# A helical minibinder for a Dentipellis FHA domain

The target is an FHA domain-containing protein from Dentipellis.

Target sequence: MEPARDSSEQALPALLLHSTNDTFPSTHTHLLPYQRVKIGRLTDTDAAPVSEPSDPSRAILFNFATVSRKHAEVWDEDGKIFIRDTGSSNGTFVNGERLSPEGEESQPFQLRTGDILVLGYDVVDDNGVVVHGKVAARVVCAFTEQDIHLVGDGPPF

Starting binder: GLEELMELLRYVLKMMFEQADDLHEEFRELGVPKEERKRAIAELYAVYERRAERVRERIRRARAAAAAQ

Modelled complex:
């Protein structure tokens, strides 16, 4: 908690993910040039609650059944933020385009502020009610403190 | 009741996704060929889809019975 008021807690570059449908709290993840941050499903073995990941060894975890344990990874490379699907069952989608087939790794894809990132897919009942949801996030790629407040021009969800 | 049946449907589908994910990883670690993995995963989905469909049918019957009152 002490680092919250330190420049290292606001360390940049950072990836911010904002739920487009209010199904998870926004994430704020510092990215180091030599480390990949894992994205996956929260499991009982990951049970320690964290309010905001700031450590390079930490992961971005979602409590969604449609998200794979080893779903994707993100990193900063030369002032650009990339994502790669690492073999997910239900897919990683950026702006509606699936990055790789089921169970296969993708090539790196550059994320930009305003992109819509989706992990998994919605499962509905006979009445159209969602019984298991997807992660749907608007992306902010923050390289300066002013960037943290960007919204982008991505489609509404 | 109906709420309990909806919760059961949610649980059956949760198990489907989690077990499929576990099986994908196990087969990859064991080096099972991609097409064989796909076939096994499809069989697992078929089992869970049949279970889910039985629960959906019970939900449809419960809703029909409530509407008839």
């Amino acid at each position: 908690m002490e680092p919250a008021r330190d420049s290292s807690e606001q360390a940049l570059p950072a990836l911010l993910l904002h739920s487009t449908n209010d199904t998870f709290p926004s994430t704020h993840t510092h990215l180091l040039p030599y480390q990949r941050v894992k994205i996956g499903r929260l499991t009982d073995t990951d049970a320690a609650p964290v309010s905001e990941p700031s450590d390079p060894s930490r992961a971005i975890l979602f409590n969604f059944a449609t998200v794979s344990r080893k779903h994707a990874e993100v990193w900063d490379e030369d002032g650009k933020i990339f994502i790669r699907d690492t073999g997910s069952s239900n897919g990683t989608f950026v702006n509606g385009e699936r990055l790789s087939p089921e169970g296969e790794e993708s090539q790196p894809f550059q994320l930009r502020t305003g992109d819509i990132l989706v992990l998994g897919y919605d499962v509905v009942d006979d009445n159209g009610v969602v019984v298991h949801g997807k992660v749907a996030a608007r992306v902010v790629c923050a390289f300066t403190e002013q960037d943290i407040h960007l919204v982008g021009d991505g489609p509404p969800f | 009741g109906l709420e309990e049946l909806m919760e059961l449907l949610r649980y059956v589908l949760k198990m489907m996704f989690e077990q499929a994910d576990d099986l994908h990883e196990e087969f990859r670690e064991l080096g099972v060929p991609k097409e064989e993995r796909k076939r096994a995963i499809a069989e697992l989905y078929a089992v869970y889809e049949r279970r889910a469909e039985r629960v959906r049918e019970r939900i449809r019957r419960a809703r029909a019975a409530a509407a008839a009152q």

All structures here are predicted, and every verdict on binding comes from scoring those models, not from measurement.

## The acidic face of helix 1

Round 1 applies D22M to the starting design, the first parent. Binder Asp22 forms a salt bridge with target Arg69. The mutation is predicted to destabilize the complex greatly and is dropped. No reliable pose emerges, plausibly because methionine offers the arginine neither a charge nor a good hydrogen-bond partner.

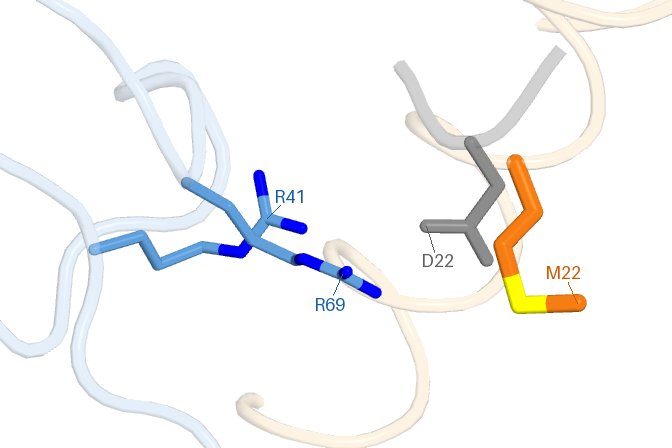
D22M near target Arg41 and Arg69, with the old side chain in gray, the new one in orange and target residues in blue. The close-ups each come from a single predicted structure, whose polar contacts are dashed; a bond that most other predictions lack is treated as absent in the text.

In round 2, D21N alters a binder aspartate that pairs with target Arg41 and Arg69 and hydrogen-bonds to Ser68 and the Arg69 backbone. Predicted affinity is far lower, and the parent stays. The variant cannot be placed with confidence. Since asparagine is nearly the same size, the missing charge is the likely cause.

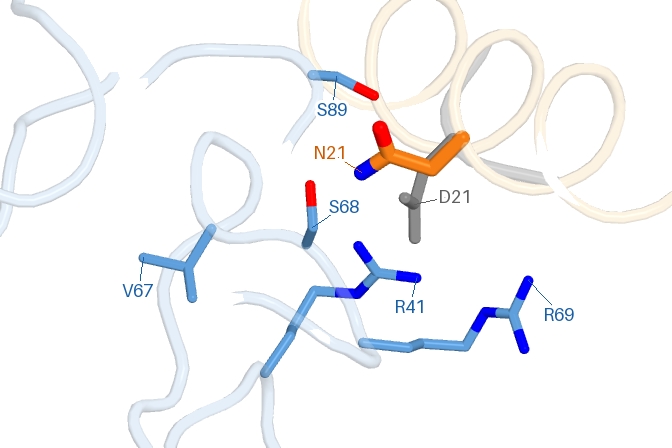
D21N overlaid on the parent's pose, with target Arg41, Ser68, Arg69 and Ser89.

## Contacts around the rim

Round 3 tests Y45W on helix 2, where the tyrosine only grazes target Asn90 and Glu102. The variant is far inferior by the score and is discarded. Its pose is uncertain, though the larger indole ring may fit poorly against this polar surface.

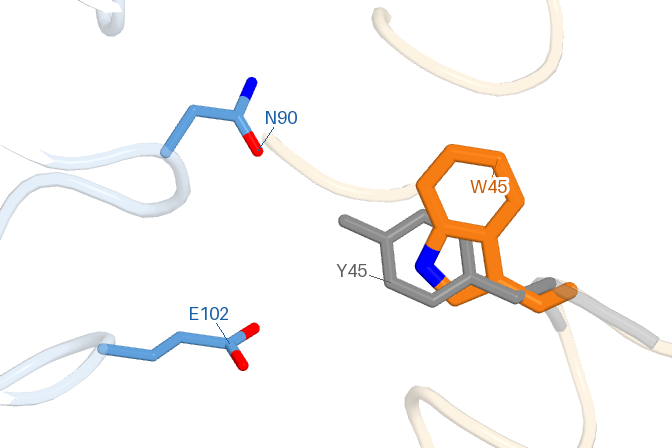
Y45W overlaid on the parent's pose, beside target Asn90 and Glu102.

H24N, in round 4, replaces a helix 1 histidine that lightly touches target Ser89. Predicted affinity is lower, so histidine stays. No dependable pose is found; perhaps asparagine is too short to cover the same surface.

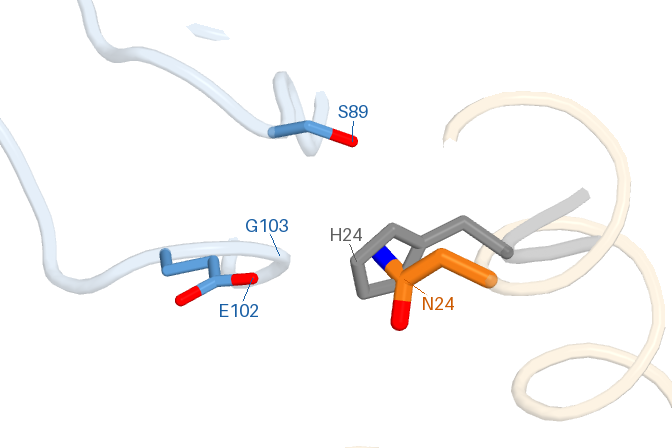
H24N with target Ser89, Glu102 and Gly103.

Round 5 makes R10L. Binder Arg10 lies against target Val131 and His132 and hydrogen-bonds to both, reaching the valine's backbone. The mutation is predicted to destabilize the complex severely and is rejected. Docking becomes uncertain, possibly because a leucine side chain can pack but cannot donate a hydrogen bond.

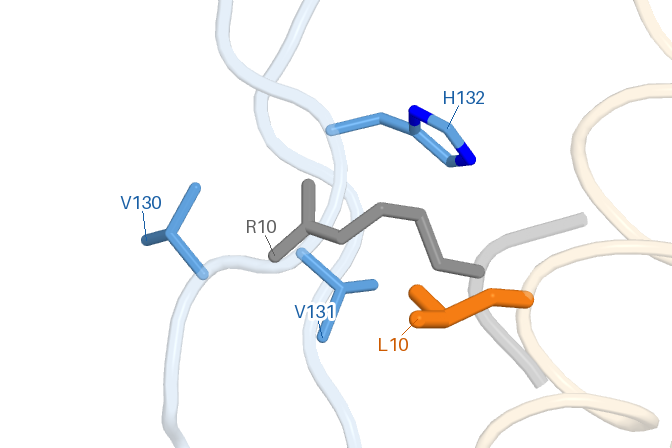
R10L beside target Val130, Val131 and His132.

In round 6, E25S changes the glutamate that rests against target Lys70 in a salt bridge. By the score, the variant is far inferior to the parent, which is retained. The model settles on no clear pose. Serine lacks both the reach and the charge for that bridge, which may contribute.

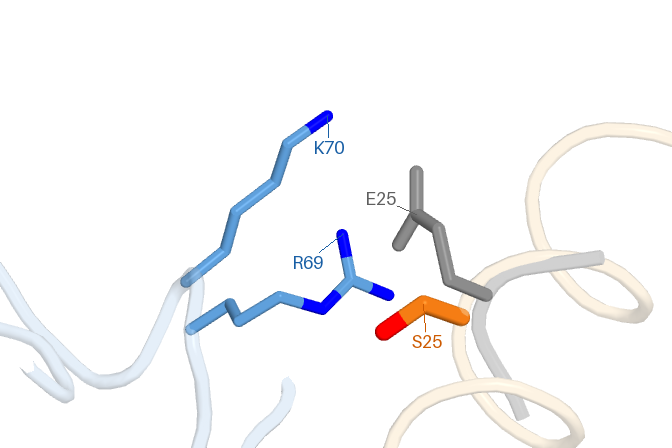
E25S overlaid on the parent's pose, with target Arg69 and Lys70.

Round 7 introduces M6K early in helix 1, where methionine brushes target Asp125. Predicted affinity falls sharply, and methionine is kept. The binding mode is unresolved, and so faint an original contact does not explain the loss. A nearby acid evidently does not guarantee that lysine will help.

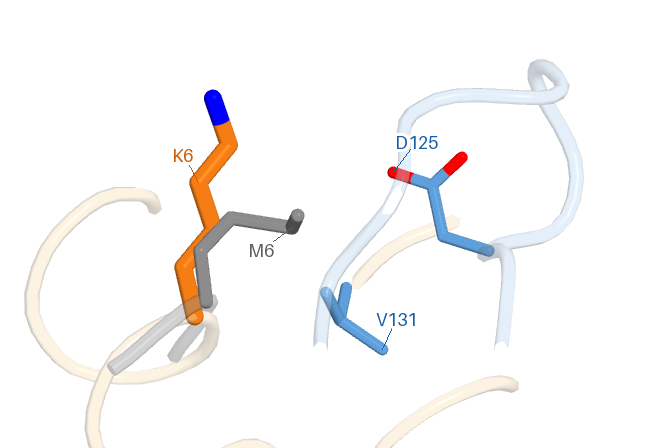
M6K overlaid on the parent's pose, near target Asp125 and Val131.

L13A, in round 8, trims a binder leucine in slight contact with target Val123, Val131 and His132. This variant is far inferior by the score and is set aside. It has no trustworthy pose. Leucine may fill space beside this largely nonpolar patch or support the binder's own fold.

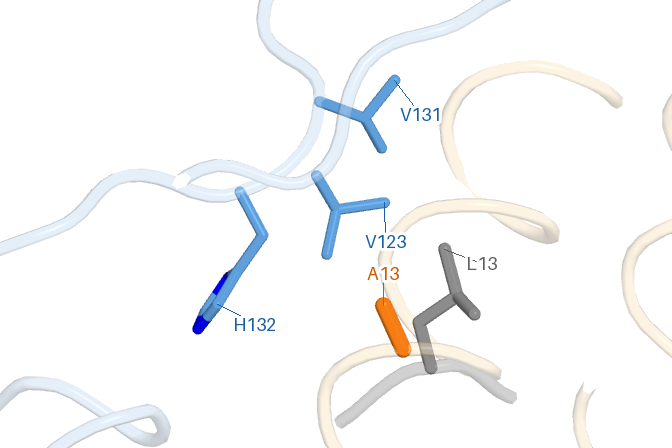
L13A facing target Val123, Val131 and His132.

Round 9 tries R63Q late in helix 2, where arginine skims target Asp125 and Asn127. The mutation is predicted to destabilize the complex and is not kept. The pose is again unreliable, but a positive charge may be useful near this acidic loop.

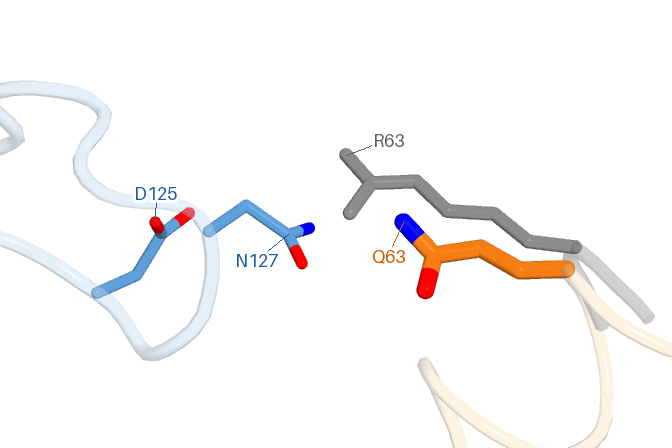
R63Q beside target Asp125 and Asn127.

## The His132 and Ser89 flanks

Round 10 combines K14R/Y45R. Binder Lys14 packs against target Ala65 and His132, with a backbone hydrogen bond to the latter, while Tyr45 grazes Asn90 and Glu102. The pair is superior by the score and becomes the parent.

Arg14 keeps the packing without the hydrogen bond, and Arg45 just reaches Asn90. Elsewhere, binder Arg56 gains a hydrogen bond to the target's Val124 backbone, and binder Asp21 loses its bond to Ser68. Added positive charge near target Glu102 could help, but neither mutation can be credited alone.

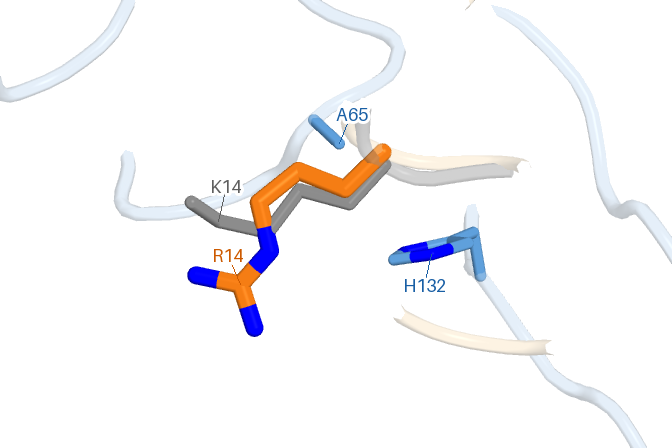
K14R with target Ala65 and His132.

In round 11, A20V enlarges a helix 1 alanine that has no consistent target contact. Predicted affinity is much higher, and the mutation is carried forward.

Val20 itself only brushes target Ser89 and Glu102. However, binder Asp21 now hydrogen-bonds to both Ser68 and Ser89, although its Arg69 salt bridge drops out, and binder His24 packs against Ser89. A little extra nonpolar bulk seems to seat the neighboring residues better on the serine-bearing loops.

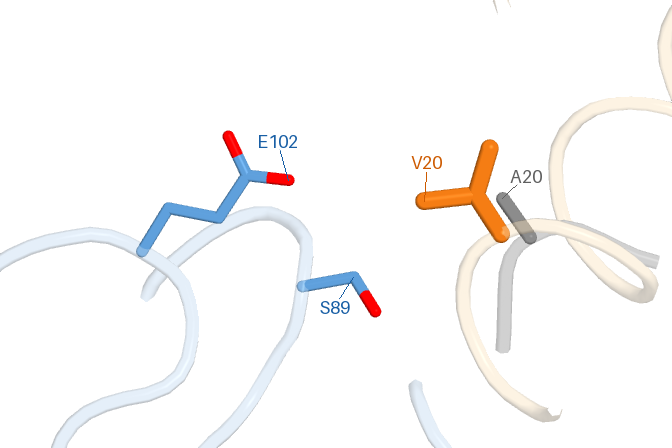
A20V near target Ser89 and Glu102.

## The central contacts and the outer surface

Round 12 returns to binder Asp22, the salt-bridge partner of target Arg69, with D22T. Predicted affinity is essentially unchanged, and the parent stays. Thr22 hydrogen-bonds to Arg69, and binder Arg10 gains a bond to the target's Val131 backbone.

Compared with methionine, tried on an earlier parent, this suggests that a small polar group can suffice at position 22. Binder Glu25 also loses contact with target Lys70 at no net cost, so that bridge alone may not explain round 6.

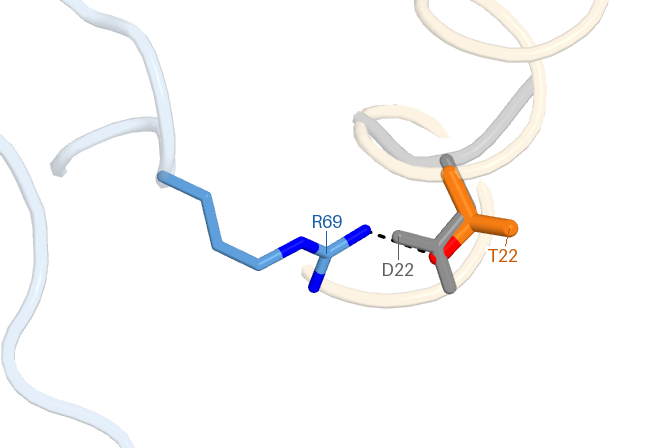
D22T beside target Arg69.

R61A, in round 13, removes a helix 2 arginine with no lasting target contact. The variant is level with the parent by the score and is not adopted. Alanine likewise stays clear of the target, while binder Arg63 gains packing against Asn127. Position 61 appears to matter little to recognition.

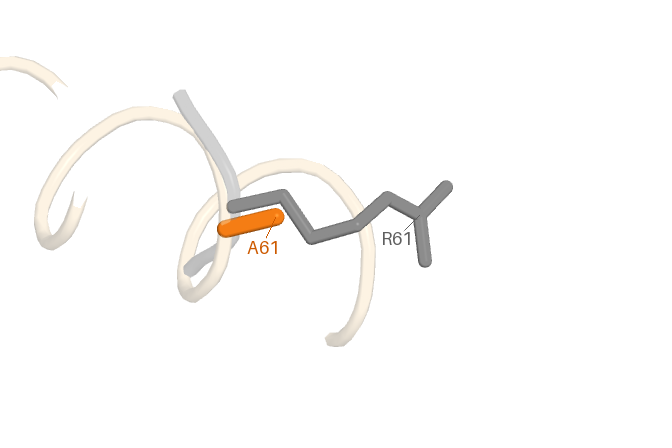
R61A, with no target residue close enough to be drawn.

Round 14 pairs F17Y/D21E. Binder Phe17 nestles among target Ala65, Thr66, Asn90, Tyr121, Val123 and His132. Binder Asp21 pairs with Arg41 and hydrogen-bonds to Ser68, Ser89 and the Arg69 backbone. Together the mutations are predicted to destabilize the complex greatly, and both are dropped.

No convincing pose remains. The added hydroxyl may crowd the pocket, or the longer acid may overshoot its partners; this round cannot separate the two.

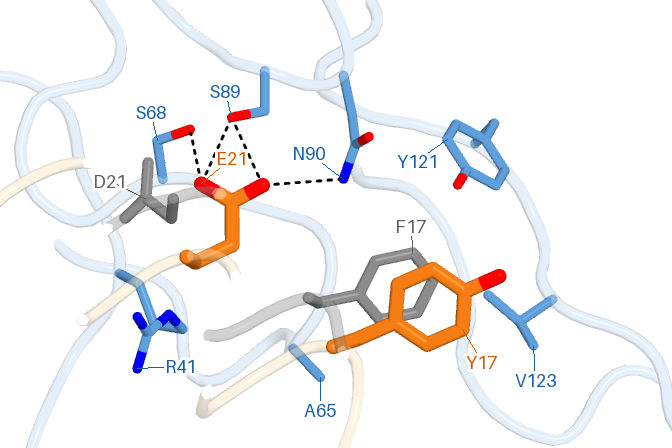
F17Y/D21E among target Arg41, Ala65, Ser68, Ser89, Asn90, Tyr121 and Val123.

Round 15 puts F17L into the same pocket, replacing the ring that spans it. Predicted affinity is about the same, so phenylalanine remains. Leu17 keeps target Ala65, Thr66, Val123 and His132 but gives up Asn90 and Tyr121. Binder Leu13 shifts from His132 to Val123, Arg10 gains its bond to the Val131 backbone, and Arg63 loses a salt bridge to Asp125. Nonpolar filling seems more important here than aromaticity.

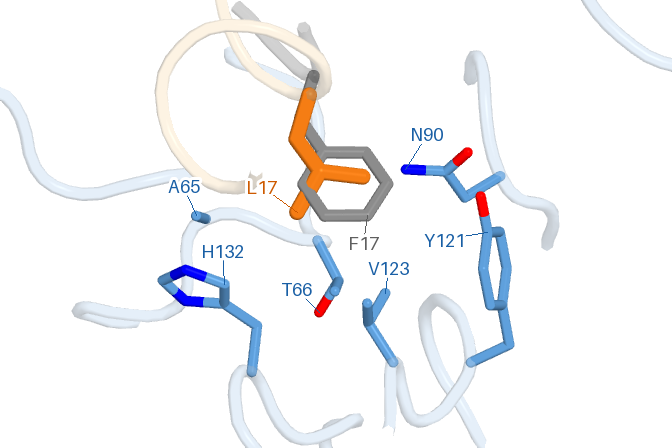
F17L with target Ala65, Thr66, Asn90, Tyr121, Val123 and His132.

## The two helices and their acidic neighbors

In round 16, I41K/R60N changes two helix 2 residues. Ile41 lightly touches target Glu102, and Arg60 lies against target Asp126 in a salt bridge. The variant is far inferior by the score, and neither mutation is kept.

Lys41 forms a salt bridge with Glu102, while Asn60 holds Asp126 only by a hydrogen bond. Helix 1 gains hydrogen bonds to the target backbone, but binder Leu13 and Phe17 leave His132, and Asp21 loses Ser89. Either mutation could be responsible, and the new bridge does not make up for the losses.

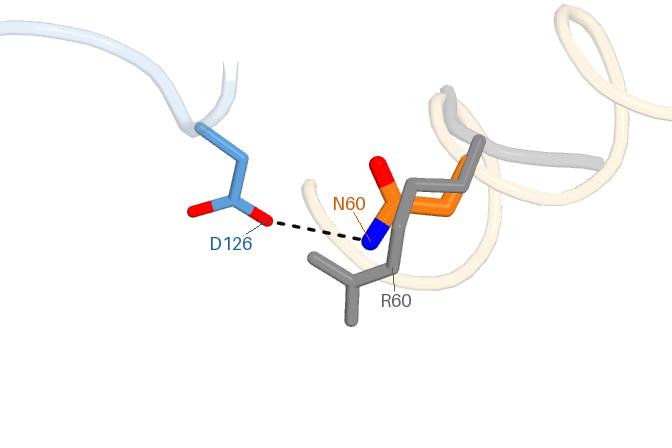
R60N beside target Asp126.

Round 17 makes Y11E at a helix 1 tyrosine with no steady hold on the target. The mutation is predicted to stabilize the complex, giving a new parent. Glu11 makes no regular contact either, so the contacts do not explain the gain. An effect on the binder's own helix is possible.

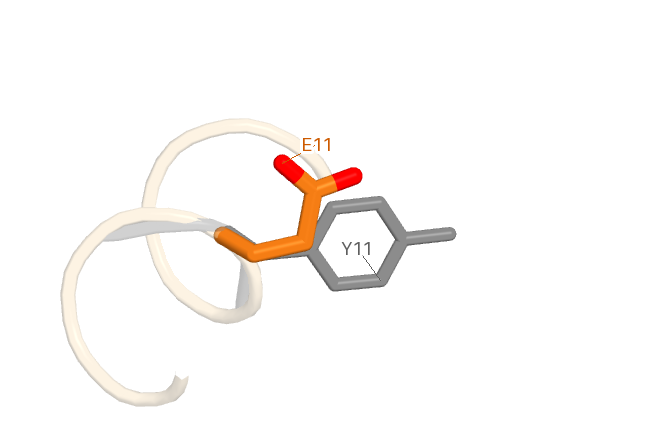
Y11E, with no target residue near enough to be shown.

Round 18 tests L9V/R45Q. Binder Leu9 grazes target Val131, and in this parent Arg45 forms a salt bridge with target Glu102. Predicted affinity is lower, and the parent stands.

Val9 loses contact, and Gln45 only brushes Glu102. Binder Met6 and Leu13 no longer pack against target Asp125 and His132, and binder Arg56 loses its bond to the Val124 backbone. The missing charge or the shorter side chain at position 9 could each contribute.

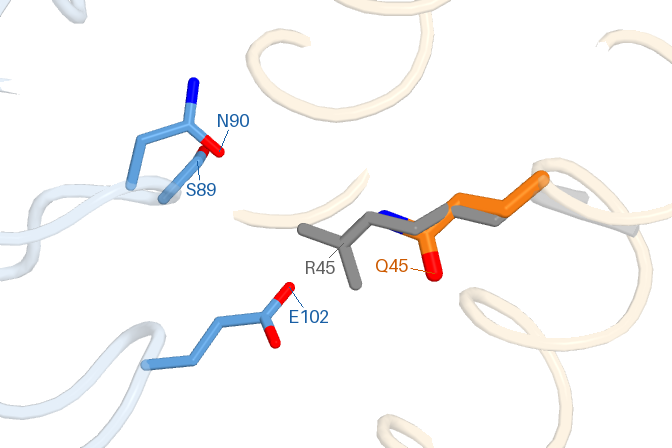
R45Q with target Ser89, Asn90 and Glu102.

## What the target asks of a binder

The best design is the round 17 variant, carrying Y11E/K14R/A20V/Y45R. It is far superior to the start by the score, and its interface is confidently modelled.

Final binder: GLEELMELLREVLRMMFEQVDDLHEEFRELGVPKEERKRAIAELRAVYERRAERVRERIRRARAAAAAQ

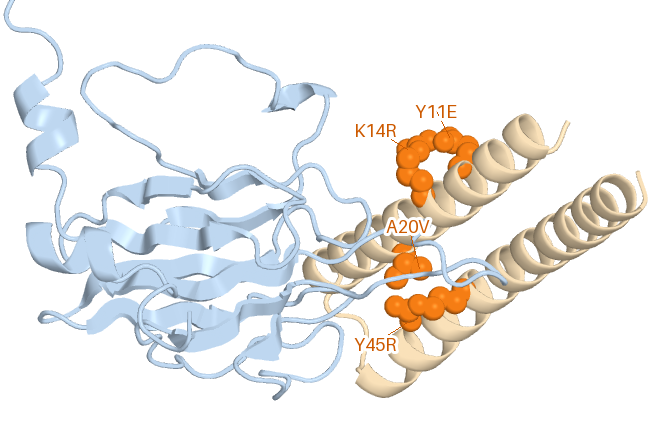
The final complex, with the target in pale blue, the binder in pale orange and side chains that differ from the start as orange spheres.

On helix 1, the predictions favor a nonpolar residue at position 17, phenylalanine or leucine, against target Ala65, Thr66, Val123 and His132. Next to it they favor aspartate at 21, which in the final model bridges target Arg41 and Arg69 and hydrogen-bonds to Ser68 and Ser89. Valine at 20 appears to help seat this network.

Around that core, the models prefer Met6, Arg10 and Leu13 along the target's Val123 to His132 stretch. Position 22 suits a small polar partner for target Arg69, followed by His24 near Ser89 and Glu25 near Lys70. Glutamate at 11 is favored despite making no steady contact.

On helix 2, the favored design sets Arg45, Arg60 and Arg63 against target Glu102, Asp126 and Asp125, respectively, though only Arg63 was exchanged on its own.

The predictions argue against neutralizing Asp21, putting nonpolar side chains at 10 or 22, shrinking Leu13 or Glu25, and placing tryptophan at 45. They also caution against adding lysine merely because a target acid is close, or discarding a residue because its contact looks faint.